# Minibinder substitutions at the surface of a HigA antidote protein

A helical phenylalanine, flanked by small polar side chains, marked the site on this target, a HigA family addiction module antidote protein from Snodgrassella. The structures and binding effects described here all came from computation, not measurement.

Target sequence: MNMHNPCHAGEILKEYLENTSISTAAKHLGVTRTALSRIVNGKTGISADMAVKLSILLNTSPQFWLNLQVNYDLWKASQKSHADVVPLNTALSI

Starting minibinder, 85 residues: SEALRREIRTKSQVLDDYIRAYQMLKRLIPEGGQRLRDAQAGVDGATAEDVEEAREAHESAIRLFHQMGLLIADMKAQIAALKAQ

In silico complex, binder last:
């Protein structure tokens, strides 16, 4: 699958919370408002623990949130140069 | 095998989640478009900042909708490949 500039998982989460304040949702998740706000605004990622909490709160699988986060993280990492890393066989052939 | 059946079951649940997100965004896009048009027309004293916020939200929803479509197609293909084993 060719993912060009995937959205941060927080953008999806924002839509799931549309009529619920960040403060209210954070209370139900057992996290601070600031912690949840950072996720919604794309400042931090969704951890496995948070994915489980979101799956319960929002009636999804936890894999739904984790897959969105992984897709974004992989795309973001791939935008950087990694030219200094070579396959192990190449690295060891000297 | 039990591991194969478990993997298909997990992916099918994720597929259902993607489809629900897709359908949610499909419903929200017309509403977001209307909010943007209202803000552009100055409804309720909308400022230029309100217009930009509405535009960013509307464009983000469209982008998410298309990405959900791609994720759905990919997950369907993965499930089909597993069932063909």
């Amino acid at each position: 699958m060719n993912m060009h500039n995937p959205c941060h998982a927080g953008e999806i989460l924002k839509e799931y919370l549309e009529n619920t304040s960040i403060s209210t949702a954070a209370k139900h998740l057992g996290v601070t408002r600031t912690a949840l706000s950072r996720i919604v605004n794309g400042k931090t990622g969704i951890s496995a623990d948070m994915a489980v909490k979101l799956s319960i709160l929002l009636n999804t699988s936890p894999q739904f949130w984790l897959n969105l986060q992984v897709n974004y993280d992989l795309w973001k990492a791939s935008q950087k140069s990694h030219a200094d890393v070579v396959p192990l066989n190449t690295a060891l052939s000297i | 095998s039990e591991a194969l059946r478990r993997e298909i079951r997990t992916k099918s649940q994720v597929l259902d989640d993607y489809i629900r997100a897709y359908q949610m965004l499909k419903r929200l896009i017309p509403e977001g478009g209307q909010r943007l048009r209202d803000a552009q027309a100055g409804v309720d004293g909308a400022t230029a900042e309100d217009v930009e916020e509405a535009r960013e939200a509307h464009e983000s929803a469209i982008r998410l909708f298309h990405q959900m479509g791609l994720l759905i197609a990919d997950m369907k293909a993965q499930i089909a490949a597993l069932k063909a084993q």

The binder's first helix lay across target F64, with target T60, S61 and Q63 alongside, and reached target E15 and Y16. Its second helix met target P6, C7, E11 and I12. Each mutant was made from the running best and compared with it.

## The first helix at target Q63 and F64

T10I replaced a binder threonine that rested against target Q63. The predicted verdict was neutral for binding, and the starting design remained the running best. Isoleucine kept the same contact, suggesting that the threonine hydroxyl contributed little there.

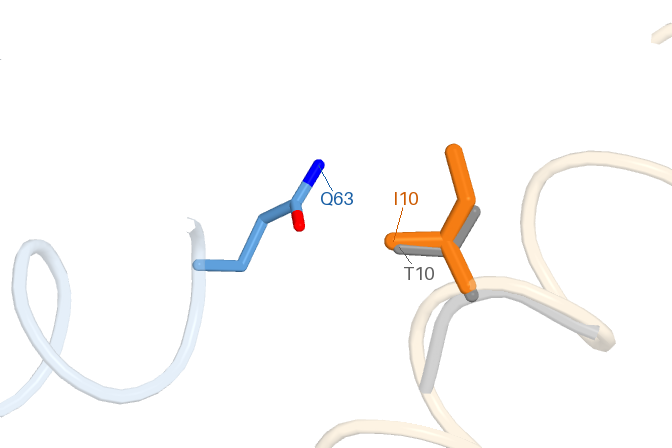
T10I beside target Q63, with the old side chain gray, the new one orange and the target's residues blue. Here and below, any dashes link polar atoms that lie close in one sampled model; a bond that most other predictions lack is treated as absent in the text.

Y18I removed the binder's aromatic ring from its place against target F64. The computed binding verdict was much worse. No reliable bound arrangement emerged for this mutant. A short, branched isoleucine probably could not reproduce the broad contact between the rings.

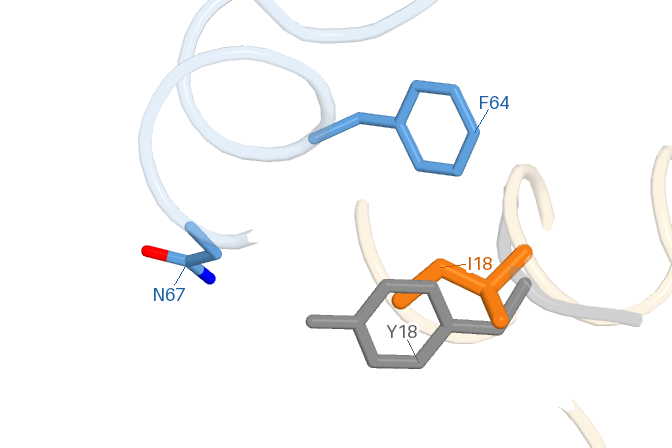
Y18I laid onto the earlier design's pose, with target F64 and N67.

## The second helix and the interface margins

R63L exchanged a second-helix arginine, which lay against target C7, for leucine. If this substitution were made, binding would probably be compromised. The leucine met target H4 instead, and binder M24 lost contact with target E15. Removing a positive charge near the acidic target E11 may have contributed.

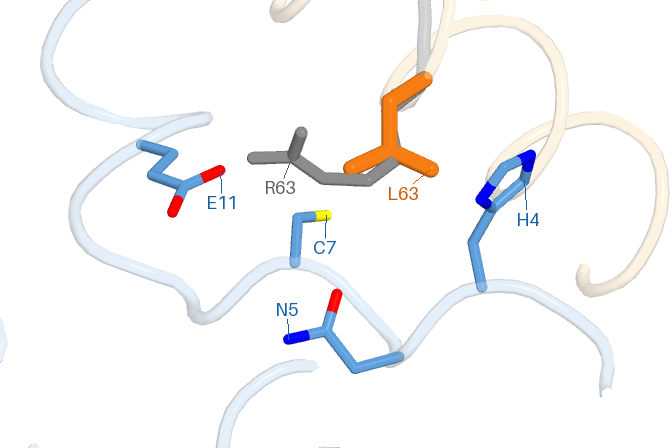
R63L with target H4, N5, C7 and E11.

I72R changed a second-helix isoleucine that had no consistent contact with the target. The binder with I72R was predicted to outbind the running best, and the substitution was carried forward. The arginine found no lasting partner on the target either, although binder Q67 now reached target M3. The effect may have been indirect, since the contacts did not clearly explain it.

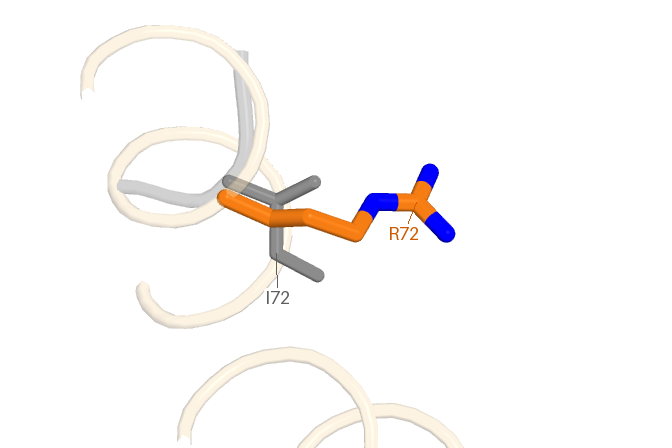
I72R, with no target residue close enough to be drawn.

R20V replaced a first-helix arginine that hydrogen-bonded to the backbone of target N59. The change was modelled as destabilizing for binding. Valine only grazed target Y16, and its side chain cannot donate a hydrogen bond. Lost reach and polarity were plausible causes.

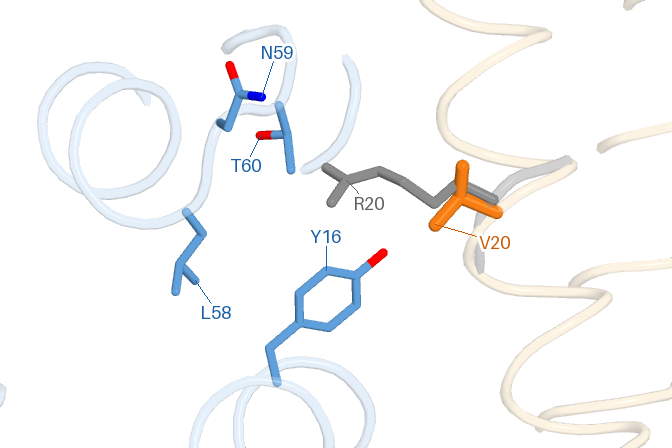
R20V with target Y16, L58, N59 and T60.

## The target's N-terminal loop

R63E reversed the charge of a binder arginine that, in the running best, touched target C7 and formed a salt bridge with target E11. Predicted binding worsened sharply. The glutamate merely brushed target H4, N5 and P6. Binder T10 left target Q63, and binder Q67 and L71 left target M3. Repulsion from target E11 could explain why an acid fared so poorly.

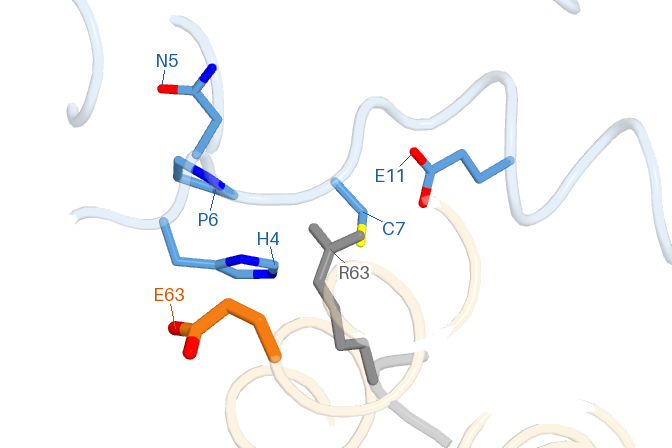
R63E with target H4, N5, P6, C7 and E11.

Q67V shortened a binder glutamine that lay along target M3, P6 and C7 and hydrogen-bonded to the C7 backbone. With this substitution, binding would be expected to suffer. Valine still touched target P6 and C7 but lost M3 and the hydrogen bond. Binder S60 also parted from target E11, and binder R63 from target C7. The loop's exposed backbone apparently suited a long side chain with an amide tip.

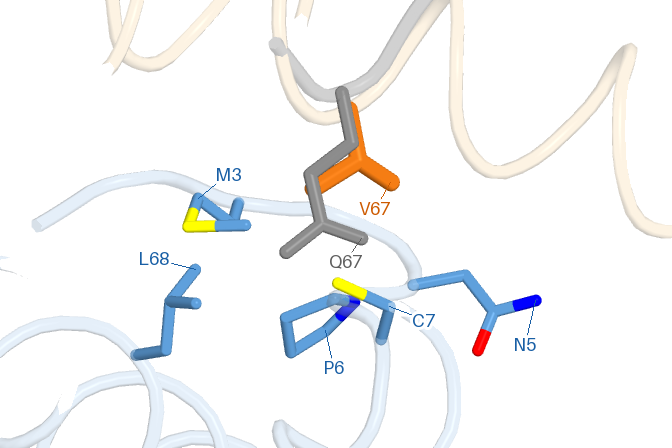
Q67V with target M3, N5, P6, C7 and L68.

L71F enlarged the binder leucine that sat against target M3. This mutant was predicted to underperform the running best by a wide margin. The ring settled against target L68 and N71 instead. Those contacts seemed a poor exchange for the fit between leucine and the flexible methionine.

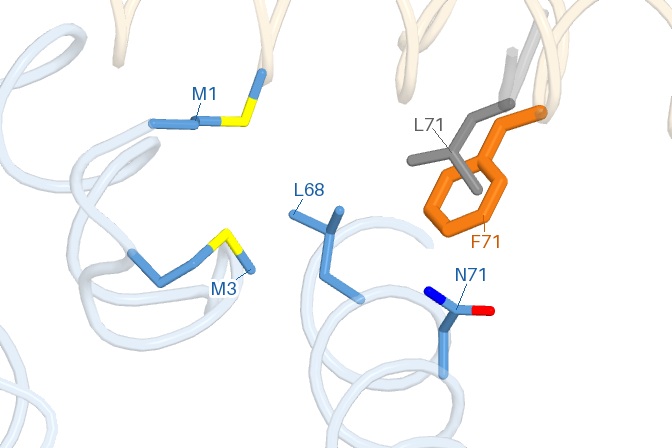
L71F with target M1, M3, L68 and N71.

L71P put proline in place of the same binder leucine, the partner of target M3. The computed verdict was strongly destabilizing for binding. The binder shifted on the target, leaving the proline in only glancing contact with target N71. Binder R20, L25 and M68 picked up target Y16, I12 and L68, respectively, while binder T10, R63 and Q67 lost their respective links to target Q63, E11 and M3. Proline lacks a backbone amide hydrogen and probably distorted the second helix.

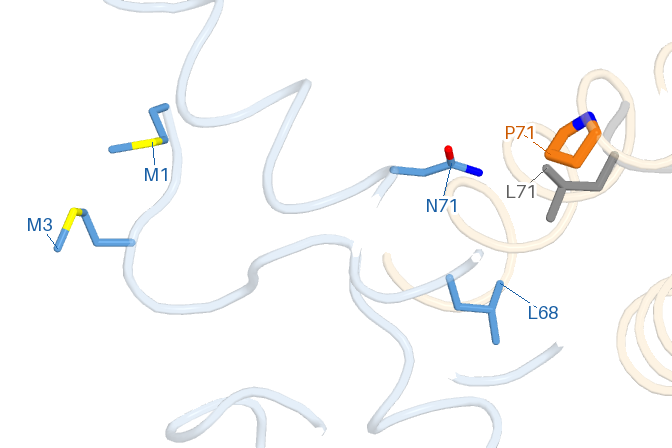
L71P with target M1, M3, L68 and N71.

## Around target S61, E11 and M1

D17L replaced a binder aspartate that nestled against target T60 and F64 and hydrogen-bonded to the backbone and side chain of target S61. The modelled binding verdict was far worse. This mutant could not be placed on the target with confidence. Leucine is similar in size, but its side chain accepts no hydrogen bonds, so it likely left target S61 without a polar partner.

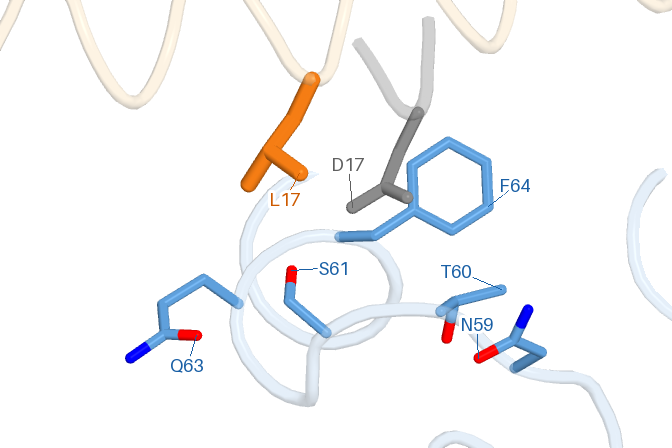
D17L with target N59, T60, S61, Q63 and F64.

S60T added a methyl group to the binder serine that hydrogen-bonded to target E11. If this substitution were made, binding would be expected to improve, so it joined I72R in the running best. Threonine only skimmed target E11, and binder R20 lost its hydrogen bond to target N59. These contacts did not account for the gain. They also suggested that the earlier cost of R20V involved more than that hydrogen bond.

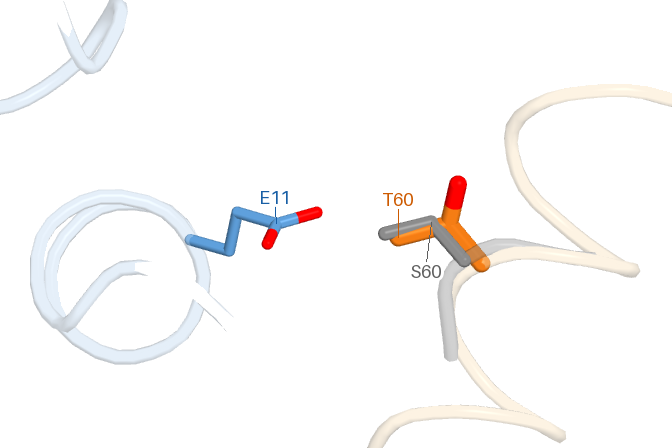
S60T in the binder beside target E11.

L70P replaced a second-helix leucine that leaned on target M1. The binder with L70P was computed to fall far short of the running best. Proline made no persistent target contact. Binder Q67 and L71 lost target M3, and Q67 also lost a hydrogen bond it had been making to the backbone of target N5. As at binder position 71, a disturbed helix was the likely cause.

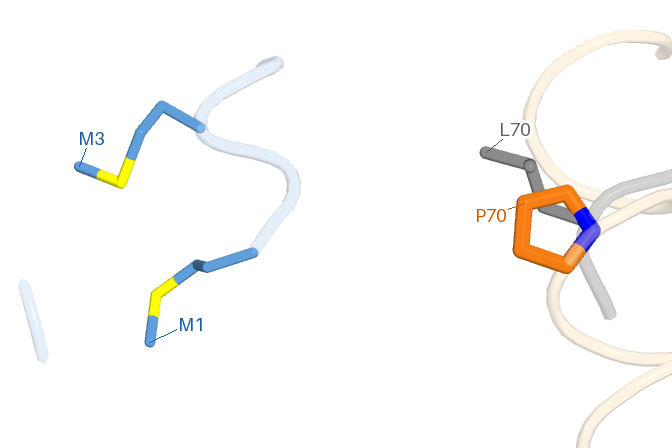
L70P with target M1 and M3.

## The first helix over target F64 and S61

A21Q lengthened a small binder side chain that sat directly against target F64. The predicted verdict was severely destabilizing for binding. Glutamine kept that contact and also touched and hydrogen-bonded to target Y16, but binder M24 lost its hold on that tyrosine. On the second helix, binder R63 traded its salt bridge with target E11 for a hydrogen bond to the target N5 backbone, which binder Q67 released. Binder T60 and L71 gained target E11 and M1, respectively. The larger residue probably crowded a tight space and unsettled both helices.

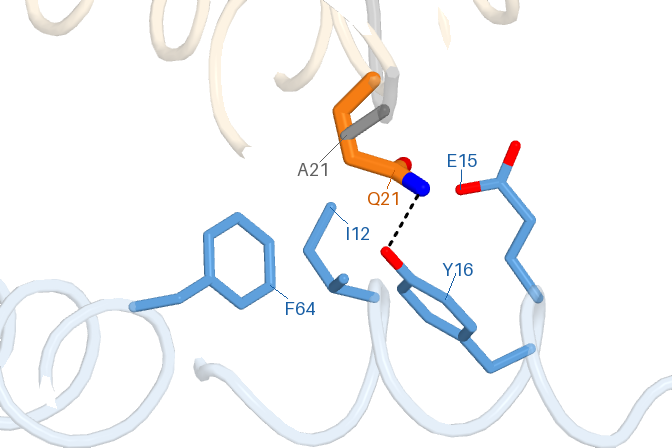
A21Q with target I12, E15, Y16 and F64.

D17E added a methylene to the binder aspartate that touched target T60 and F64 and hydrogen-bonded to target S61. Computed binding worsened greatly. Glutamate preserved those local interactions, yet binder V14 lost target Q63, and binder Q67 lost its packing and hydrogen bond with target C7. Holding a longer acid against target S61 may have strained the fit elsewhere. Together with D17L, this suggested that length mattered as well as chemistry.

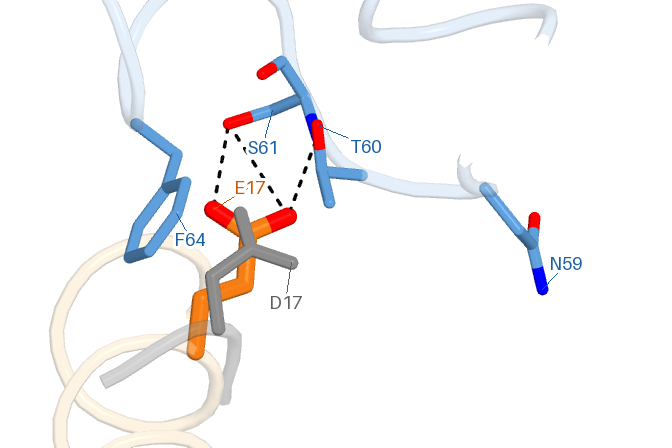
D17E with target N59, T60, S61 and F64.

## The acidic stretch at target E11, E15 and E18

R63L was tried again, now in a running best where the binder arginine's contact was a salt bridge with target E11. In this background, the substitution would probably compromise binding. Leucine found no regular partner, binder Q67 and L71 lost target M3, and binder L70 lost target M1. Every substitution at this position was consistent with a preference for positive charge: a neutral residue carried a cost, and an acidic one a large cost.

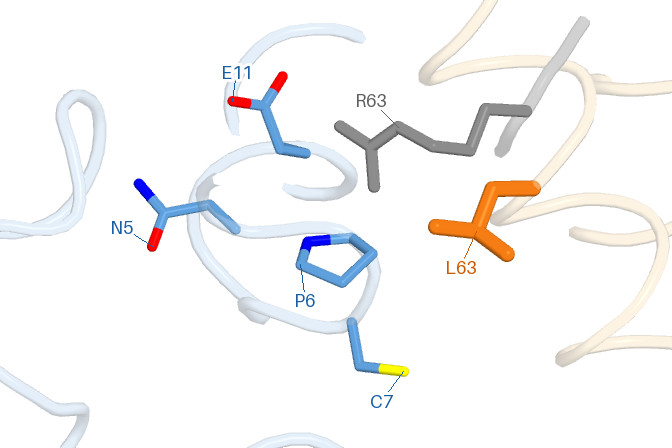
R63L with target N5, P6, C7 and E11.

A61R placed arginine at a second-helix position where alanine had made no sustained target contact. The binder with A61R was predicted to outbind the running best, and the substitution was kept. Arginine lay along target E15 and formed salt bridges with target E15 and E18. Binder L25 and L64 also gained contact with target E15, and binder R35 paired with target E18. The long, positive side chain apparently reached an acidic patch that alanine could not.

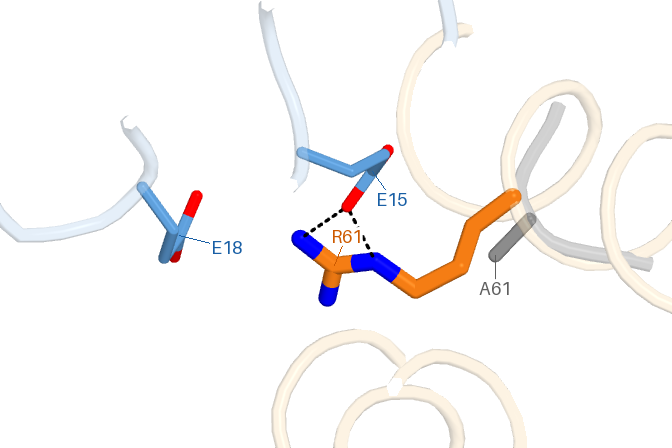
A61R with target E15 and E18.

## The aromatic surface at target Y16 and F64

M24W introduced a bulky ring where the binder methionine had rested on target E15 and Y16. The modelled verdict was destabilizing for binding. Tryptophan touched the same residues, but binder A21 lost the contact it had by then with target Y16. The rigid indole may have held the first helix away from a surface to which methionine could conform.

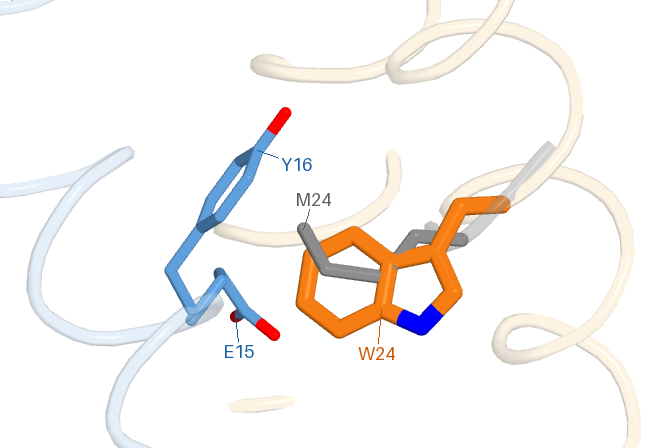
M24W with target E15 and Y16.

Y18W enlarged the binder aromatic that lay against target F64. The predicted binding verdict was worse. Tryptophan retained target F64 and extended to target N67 and L68, while binder T10 and V14 lost target Q63. Keeping a ring probably explained why the penalty was milder than for Y18I, but the extra bulk seemed to displace the neighbouring turns of the helix.

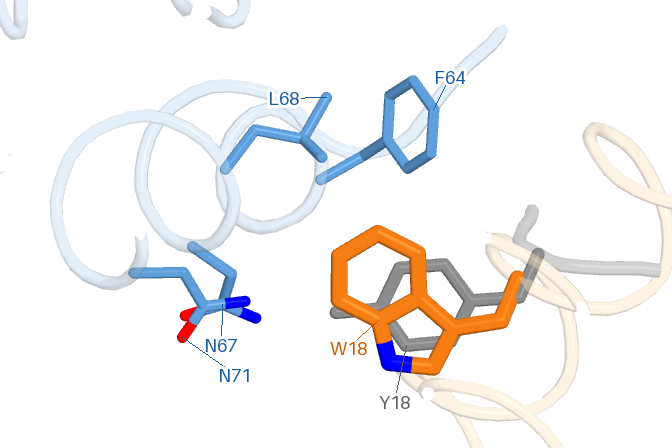
Y18W with target F64, N67, L68 and N71.

## The whole interface

The best design overall carried S60T+A61R+I72R. It was predicted to bind far better than the starting design, and its interface was modelled with confidence.

Final sequence: SEALRREIRTKSQVLDDYIRAYQMLKRLIPEGGQRLRDAQAGVDGATAEDVEEAREAHETRIRLFHQMGLLRADMKAQIAALKAQ

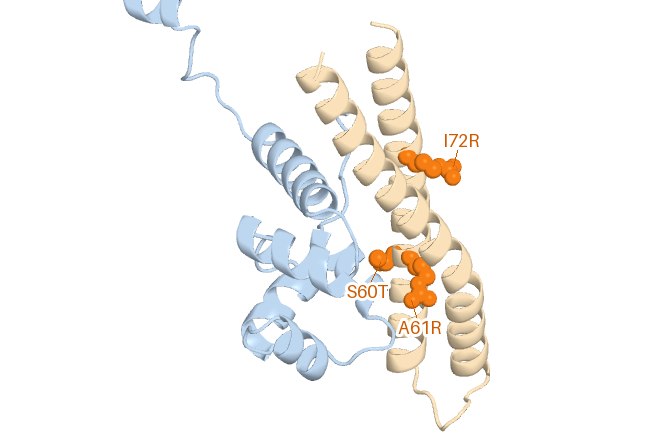
The final complex, with the target pale blue, the binder pale orange and the side chains that differ from the start as orange spheres.

On the binder's first helix, the predictions favored a close fit around target F64 and S61. That meant aspartate at position 17 for hydrogen bonding, tyrosine at 18 for aromatic contact and a small alanine at 21. A flexible methionine at binder position 24 suited target E15 and Y16, and arginine did better than valine at 20. Binder position 10 accepted either threonine or isoleucine.

On the second helix, the predictions favored arginines at 61 and 63, facing target E15, E18 and E11. Glutamine at binder position 67 engaged the backbone of the target's N-terminal loop, while leucines at 70 and 71 covered its methionines. Binder L64 lay among target C7, E11, I12 and E15 but was never varied. Threonine at binder position 60 and arginine at 72 were also favored, for reasons the contacts left unclear.

The predictions argued against proline in the second helix, loss of positive charge at binder position 63, and the larger side chains tried at 17, 18, 21, 24 and 71. Several of those larger residues kept or added local contacts while others were lost farther away, so a substitution was best judged across the whole interface.